The target was the galactitol-specific EIIA component of the bacterial phosphoenolpyruvate-dependent sugar phosphotransferase system.

Target sequence: MQAEKEEPLFVEDTVYISSKTTAEEVIKEISDKLLEKGLVKPEFYENVIGREKDYPTGIDLGVVNKDLPNIAIPHTEGEFVNVRRVIPVHLENPVTFKNMIDPSSSMEVRFLFIILNNDPEGQSNILAQIMNFCTTISANDLGTFFKSTDTKAIYQFLNRSFADQDM

Starting minibinder sequence: MSERSRRLRLQLYSIAANTIDDPEFTRRMAGLASPDPRVRREARRALAGLEDPEARRVFREADAIADRVVARLER

Predicted structure:
């Protein structure tokens, strides 16, 4: 572990709530905010949306527990981002994403983890941590978490839960 | 392998494969969760023989996590 600073995976100021109703609108809204903060490059939005069309990121959490909402993990190549960070986005409205493992089908998604990764250690570690979080937290606690619209509470829960993972 | 476990593995392998921009790697990783055991074995052999160190690392990390997660859920 680096003695001076370990770059945090979550930052409270980049936890968002969105009222948009389409994937394009949500991702544009958040991309603009990230660009304003210098966290991504100007090309980020177009590359995330292009990648989502070609490689959908909708994840069926009903496989874990039937009462959980679905999520998505929009992302793009590291050349379009300036930091290593996960951006949680609570969706106030259902948003349609295509299913990652069956792109001919779609799902309603209620939460996004937008992934920013410019670290050569590889993105699989971040994705693995997200899936471990979704599969190790009790379904009751996880369901309560996905319903929360309190950005401080969202940040605190994620920060604590990811810090407790055995990786 | 139960259908729940197979679908969970498929999602985990597909997520991990997304870190490598290589459609063949993606297809082989998805093959690890095939309902056909012959396809699973062939995919594993191909992935174990990868020359690209980053792809090999991604495969091994994803596989270890998938085993842990599935074992936990099947208890």

Every structure and binding outcome here is a computer prediction, and none was measured.

We begin with Val58 to Gly, in the binder's fourth helix, where the valine only grazed the target's Ser124. Basically, the mutation pushed predicted binding nowhere. The glycine stayed at the fringe of Ser124, and elsewhere binder Leu8 met target Val63. The valine apparently contributed little to the interface, and the starting design remained the incumbent, our best so far.

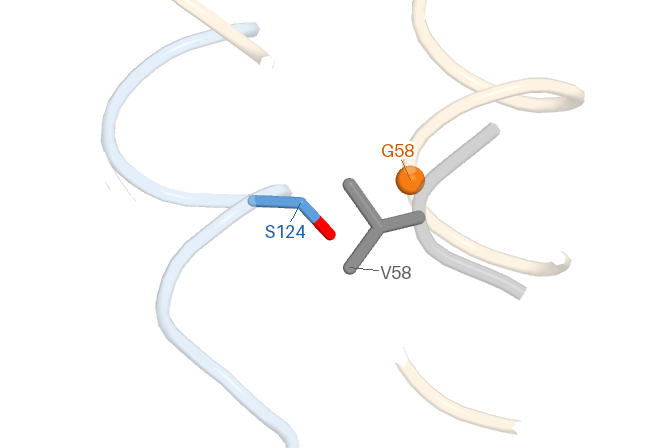
Binder Val58 to Gly beside target Ser124, with the old side chain in gray, the new residue in orange and the target in blue. Only one of the repeated predictions is pictured each time, with dashes for its possible hydrogen bonds; the discussion ignores those that don't recur across predictions.

The second variant combined Arg4 to Phe with Ser14 to Glu, both in the binder's first helix. Arg4 had hydrogen-bonded to the target's backbone at Val63 and Val64, and Ser14 had rested against target Met100. The pair probably impaired binding, according to the prediction, and was dropped. The binder could not be placed reliably on the target, so there were no new contacts to interpret, and neither mutation could be singled out.

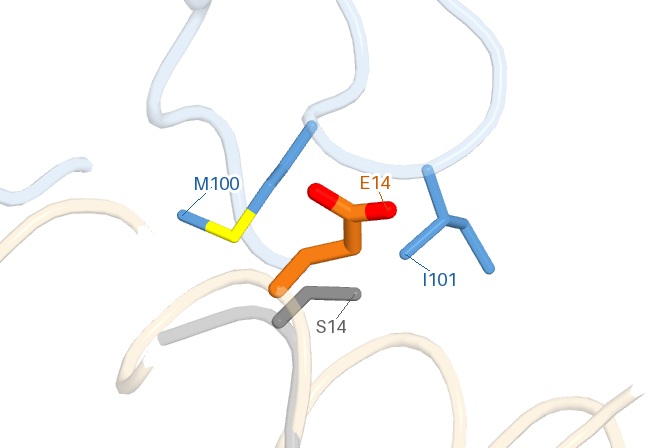
Binder Ser14 to Glu, with target Met100 and Ile101.

Next came Asp21 to Pro, in the loop after the first helix, where the aspartate had just brushed the target's Tyr55. Against the incumbent, this was predicted to make a far better binder. The proline lay against Tyr55 and hydrogen-bonded to it through the binder's backbone. Nearby, binder Asn18 gained hydrogen bonds to the target's backbone at Tyr55 and Pro56, although binder Arg4 and Gln11 lost theirs to target Val63 and Asp60, respectively. A compact, uncharged residue may have let the loop settle against the aromatic ring. This variant became the incumbent.

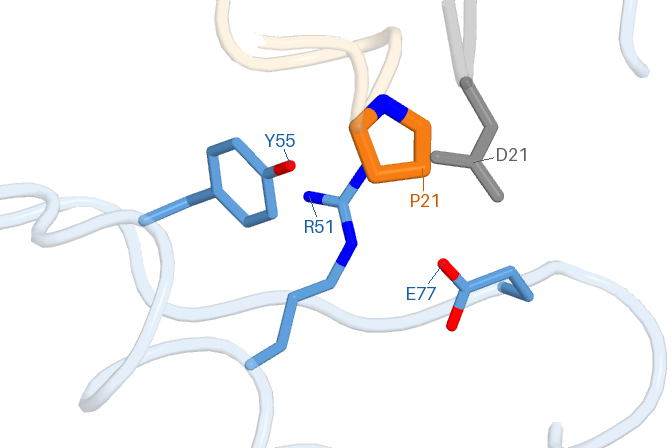
Binder Asp21 to Pro, with target Arg51, Tyr55 and Glu77.

On that background, Asn18 to Leu was paired with Ile65 to Leu. Asn18 had hydrogen-bonded to the target's His75 and the backbone of Tyr55 and Pro56, while Ile65, in the fourth helix, had touched target Ala128. With these mutations, the modelled complex seemed far more loosely bound. Leu65 still touched Ala128. Leu18 kept a backbone bond to target Arg51 and leaned on His75, but a leucine side chain cannot form hydrogen bonds. That loss was the likelier cause, though the mutations were not tested apart.

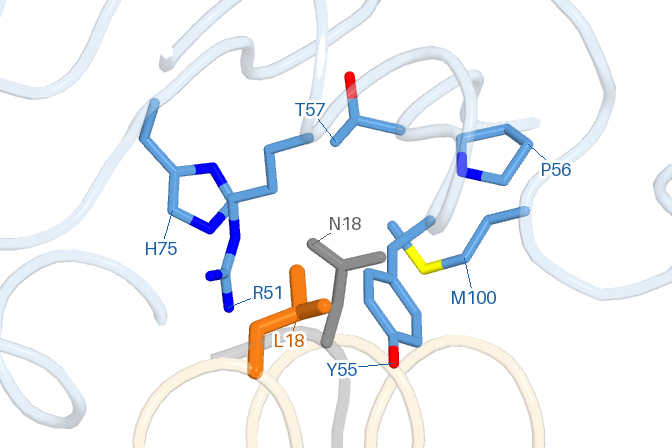
Binder Asn18 to Leu, with target Arg51, Tyr55, Pro56, Thr57, His75 and Met100.

Another variant changed neighbours in the first helix, Ser14 to Arg and Ile15 to Leu. Ser14 had touched target Met100, and Ile15 had sat among the target's hydrophobic Ile59, Met100, Leu127 and Met131. Basically, the pair pushed predicted binding sharply downward. Arg14 touched target Ile101 instead, Leu15 traded target Ile59 for Ile73, and binder Asn18 lost its bonds to the target's backbone. The altered shapes may have shifted the helix, but their shares could not be separated here.

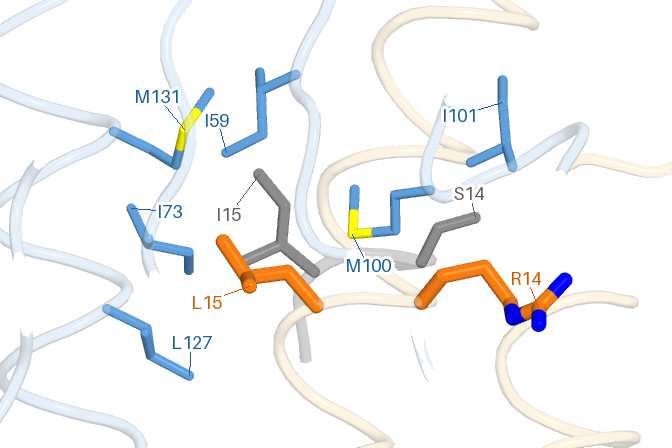
Binder Ile15 to Leu and Ser14 to Arg, with target Ile59, Ile73, Met100, Ile101, Leu127 and Met131.

Then came Asn18 to Asp alone, replacing the amide that had bonded to target His75, Tyr55 and Pro56. In the prediction, this probably impaired binding severely. The aspartate kept the His75 bond and formed a salt bridge with target Arg51, but the bonds to the target's backbone vanished, and binder Pro21 came off Tyr55. Asparagine's side chain can donate hydrogen bonds to backbone carbonyls, which neither charged aspartate nor leucine can do. That would account for both substitutions at this position.

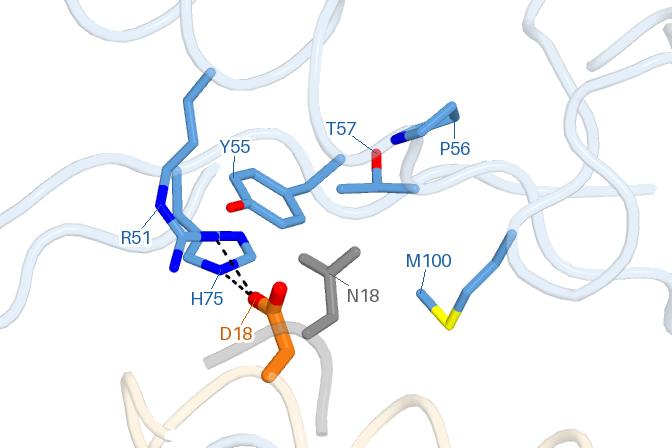
Binder Asn18 to Asp, with target Arg51, Tyr55, Pro56, Thr57, His75 and Met100.

One residue along was Thr19 to Pro. At the end of the first helix, the threonine had touched target Gln123 and Leu127, with its backbone bonded to target Arg51. Against the incumbent, the mutation was predicted to leave a much poorer binder. Proline kept only the Leu127 contact, and binder Asn18 and Pro21 lost their hydrogen bonds to target Tyr55. Lacking a backbone amide hydrogen, proline plausibly distorted the turn that positioned those residues.

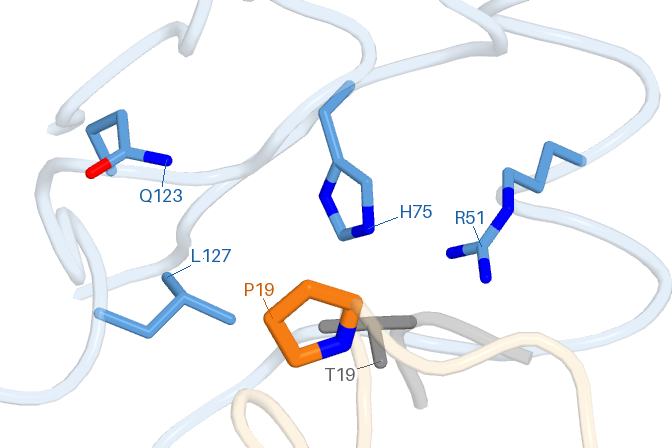
Binder Thr19 to Pro, with target Arg51, His75, Gln123 and Leu127.

The following variant joined Ser14 to Thr with Ser34 to Asp. Ser14 had lain against target Met100, whereas Ser34, in a loop, had no lasting contact with the target. With both mutations, the computed complex seemed much more loosely bound. Thr14 still touched Met100 and Asp34 found no partner, but binder Gln11 and Ile15 lost target Ile59, and binder Asn18 lost its bond to target Tyr55. The added methyl group may have crowded a tight spot, though an indirect effect of Asp34 could not be excluded.

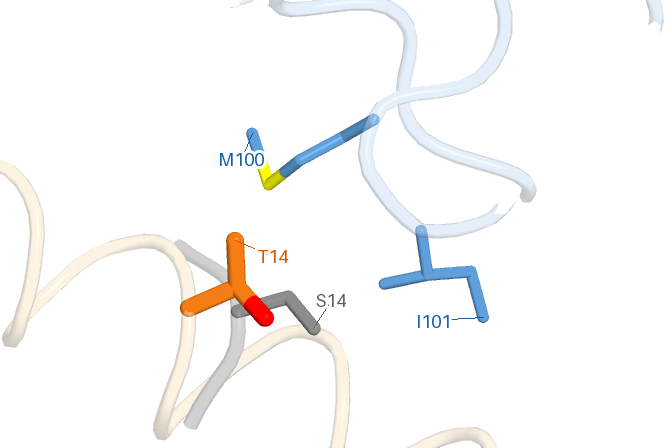
Binder Ser14 to Thr, with target Met100 and Ile101.

Pro21 to Leu took us back to the loop, where the proline had nestled against target Tyr55. Basically, the mutation pushed expected binding downward. Leucine reached the target's Arg51 as well as Tyr55, yet its backbone bond to Tyr55 was gone, as were binder Asn18's bonds to the target's backbone. The larger side chain probably held the loop too far out for those bonds to form.

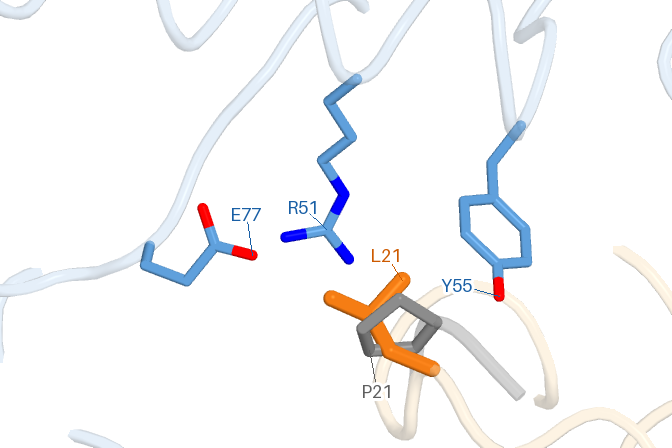
Binder Pro21 to Leu, with target Arg51, Tyr55 and Glu77.

Leu10 to Ile then arrived with Arg68 to Pro. Leu10, in the first helix, had contacted target Ile101, and Arg68, in the fourth, had contacted target Met167. Together they probably impaired binding, as modelled. Ile10 retained its partner, while Pro68 made no persistent contact. A proline within a helix was the natural suspect, but this variant did not isolate it.

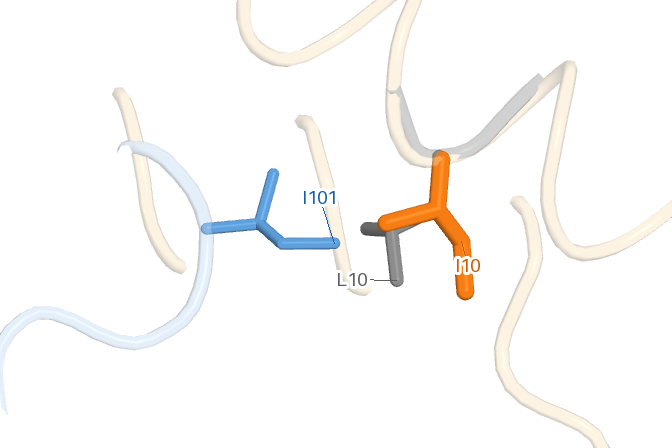
Binder Leu10 to Ile, with target Ile101.

The next pair was Gln11 to Arg and Pro23 to Tyr. Gln11 had lain against target Ile59 and Ile101, and Pro23, in the second helix, had skimmed target Tyr55. Against the incumbent, the pair was predicted to give a far poorer binder. Yet Arg11 formed a salt bridge and a hydrogen bond with target Asp60, and Tyr23 rested on Tyr55 and bonded to the backbone of target Asp54. Position 11 did lose Ile59, but the contacts did not readily explain so large a drop.

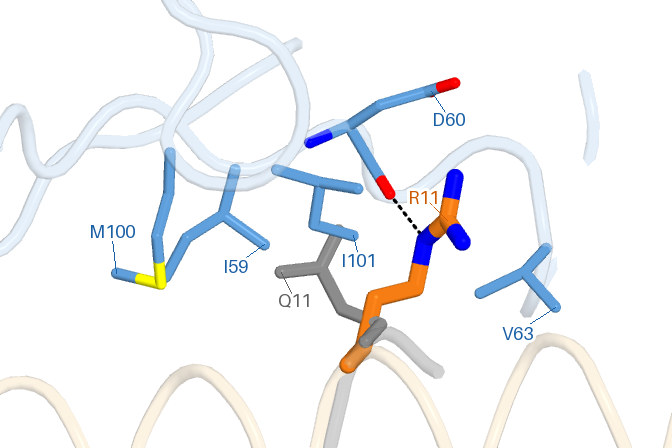
Binder Gln11 to Arg, with target Ile59, Asp60, Val63, Met100 and Ile101.

Thr19 to Ile again replaced the threonine beside target Gln123 and Leu127. With this mutation, the modelled complex seemed about as tightly bound, and the incumbent stayed. Isoleucine preserved those contacts and the backbone bond to target Arg51, and also reached target Ser124. Taken with the proline result, this suggested that backbone geometry mattered more here than the threonine's hydroxyl.

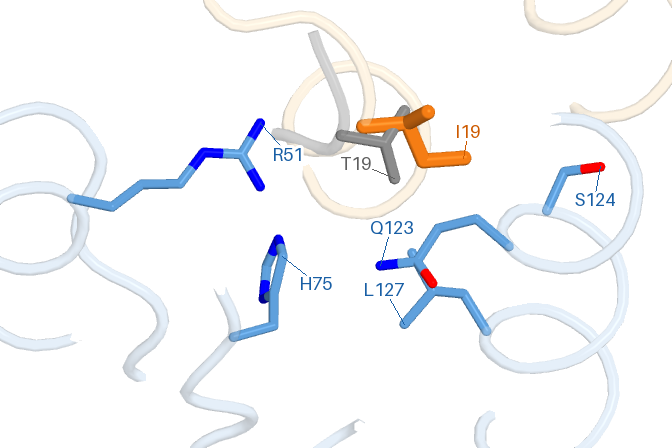
Binder Thr19 to Ile, with target Arg51, His75, Gln123, Ser124 and Leu127.

Gln11 to Leu and Ile65 to Phe altered both contacting helices at once. Gln11 had touched target Ile59 and Ile101, and Ile65 only target Ala128. Basically, the pair pushed predicted binding upward. Leu11 kept the glutamine's partners and added target Val63, while Phe65 spread from Ala128 to the target's Met131, Asn132 and Met167. Each plausibly covered a largely hydrophobic surface better, though neither could be credited alone. Both were carried forward with Pro21 in the new incumbent.

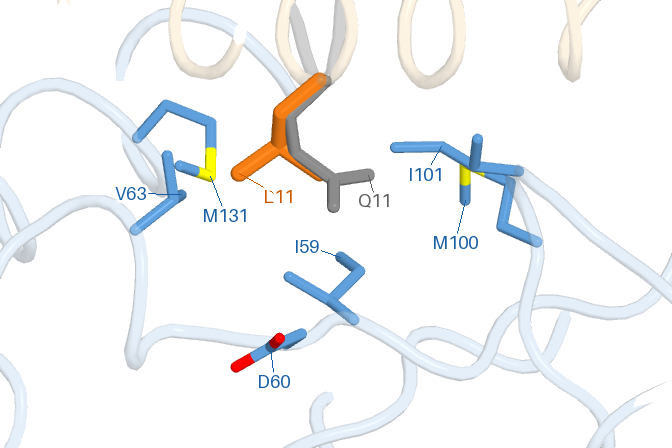
Binder Gln11 to Leu, with target Ile59, Asp60, Val63, Met100, Ile101 and Met131.

Farther along the fourth helix came Arg72 to Met. The arginine had hydrogen-bonded to target Asn132 and Thr135 and leaned on Thr136. By the computation, the mutation probably impaired binding. Methionine still touched both threonines but made no hydrogen bonds, which suggested that this polar patch preferred a polar partner.

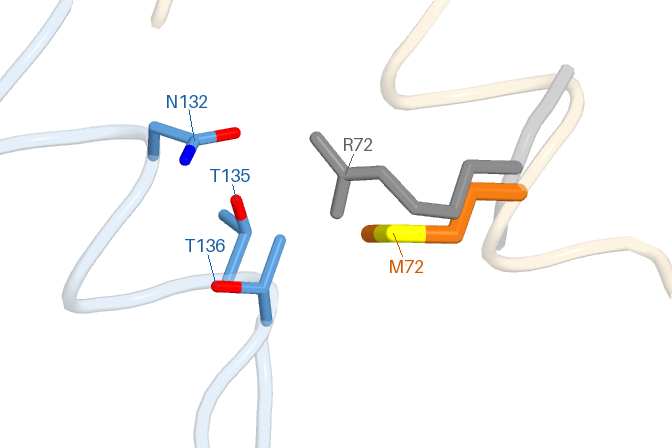
Binder Arg72 to Met, with target Asn132, Thr135 and Thr136.

Ile15 to Leu then returned on its own, at the position surrounded by target Ile59, Met100, Leu127 and Met131. Against the incumbent, it was predicted to leave a poorer binder. As before, leucine exchanged target Ile59 for Ile73, and this time binder Leu11 lost target Val63 and binder Ser14 lost Met100. Since the two side chains are isomers, the pocket apparently cared where the chain branched.

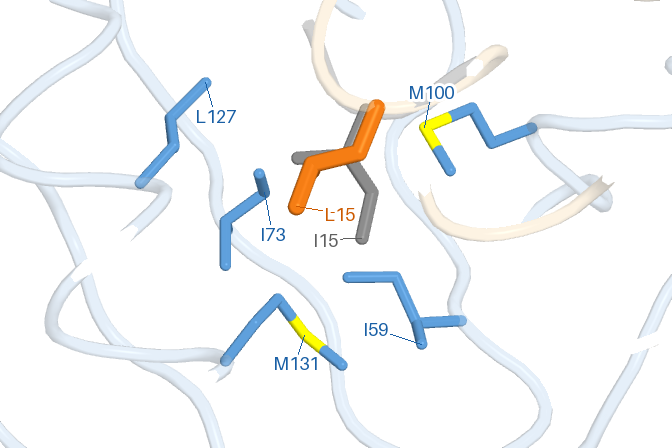
Binder Ile15 to Leu, with target Ile59, Ile73, Met100, Leu127 and Met131.

Arg57 to Met changed a fourth-helix residue that had lain alongside target Glu121. With it, the predicted complex seemed about as tightly bound, and the mutation was not kept. Methionine had no regular partner on the target, so the arginine's contact was probably worth little despite the opposite charges.

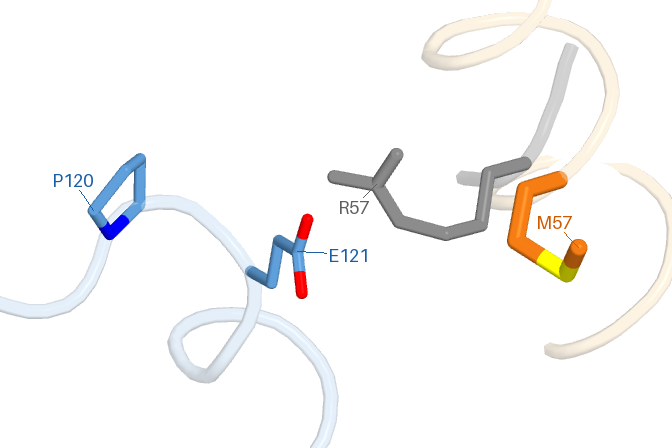
Binder Arg57 to Met, with target Pro120 and Glu121.

Pro21 to Ala removed the ring that had rested on target Tyr55. Basically, it moved predicted binding neither way, and the incumbent stood. Alanine kept both the contact and the backbone bond with Tyr55, although binder Asp22 lost its own bond to that residue. Considering aspartate, leucine and alanine together, proline's advantage probably came more from being small and uncharged than from being rigid.

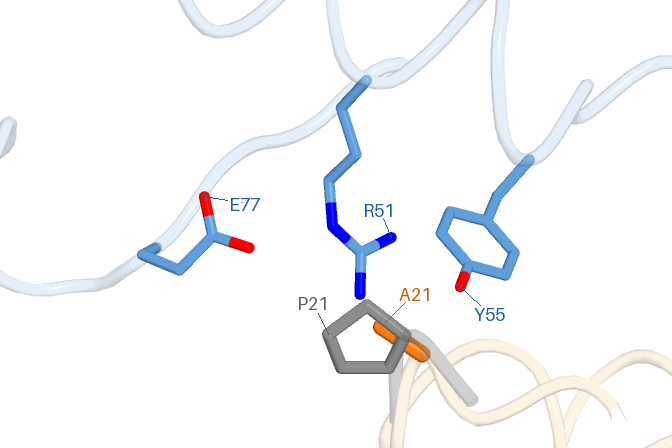
Binder Pro21 to Ala, with target Arg51, Tyr55 and Glu77.

The best design overall thus carried Gln11 to Leu, Asp21 to Pro and Ile65 to Phe. It was predicted to bind far better than the start, with a confidently modelled interface.

Final sequence: MSERSRRLRLLLYSIAANTIPDPEFTRRMAGLASPDPRVRREARRALAGLEDPEARRVFREADAFADRVVARLER

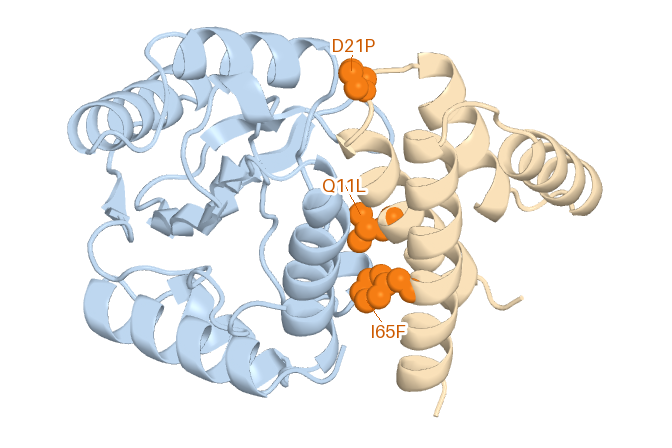
The whole final complex, with the target in pale blue, the binder in pale orange and the side chains that differ from the start as orange spheres.

So what did this target want from a binder? The predictions favored a first helix with isoleucine at position 15 in the hydrophobic pocket, a small serine at 14, and asparagine at 18 bonding to the target's His75 and nearby backbone. Binder position 19 accepted threonine or isoleucine, and position 21 did best with proline or alanine against target Tyr55. Leucine at 11 and phenylalanine at 65 were favored as a pair, and so was a hydrogen-bonding arginine at 72, while positions 57 and 58 tolerated the changes tried. The predictions argued against replacing the amide at 18, changing the branching at 15, and putting an acid or a bulky residue at 21 or proline at 19. Less certainly, because those mutations came in pairs, they also disfavored larger residues at 14 and proline at 68. New salt bridges did not rescue the variants that formed them, so a close fit and intact hydrogen bonds appeared to matter more than added charge.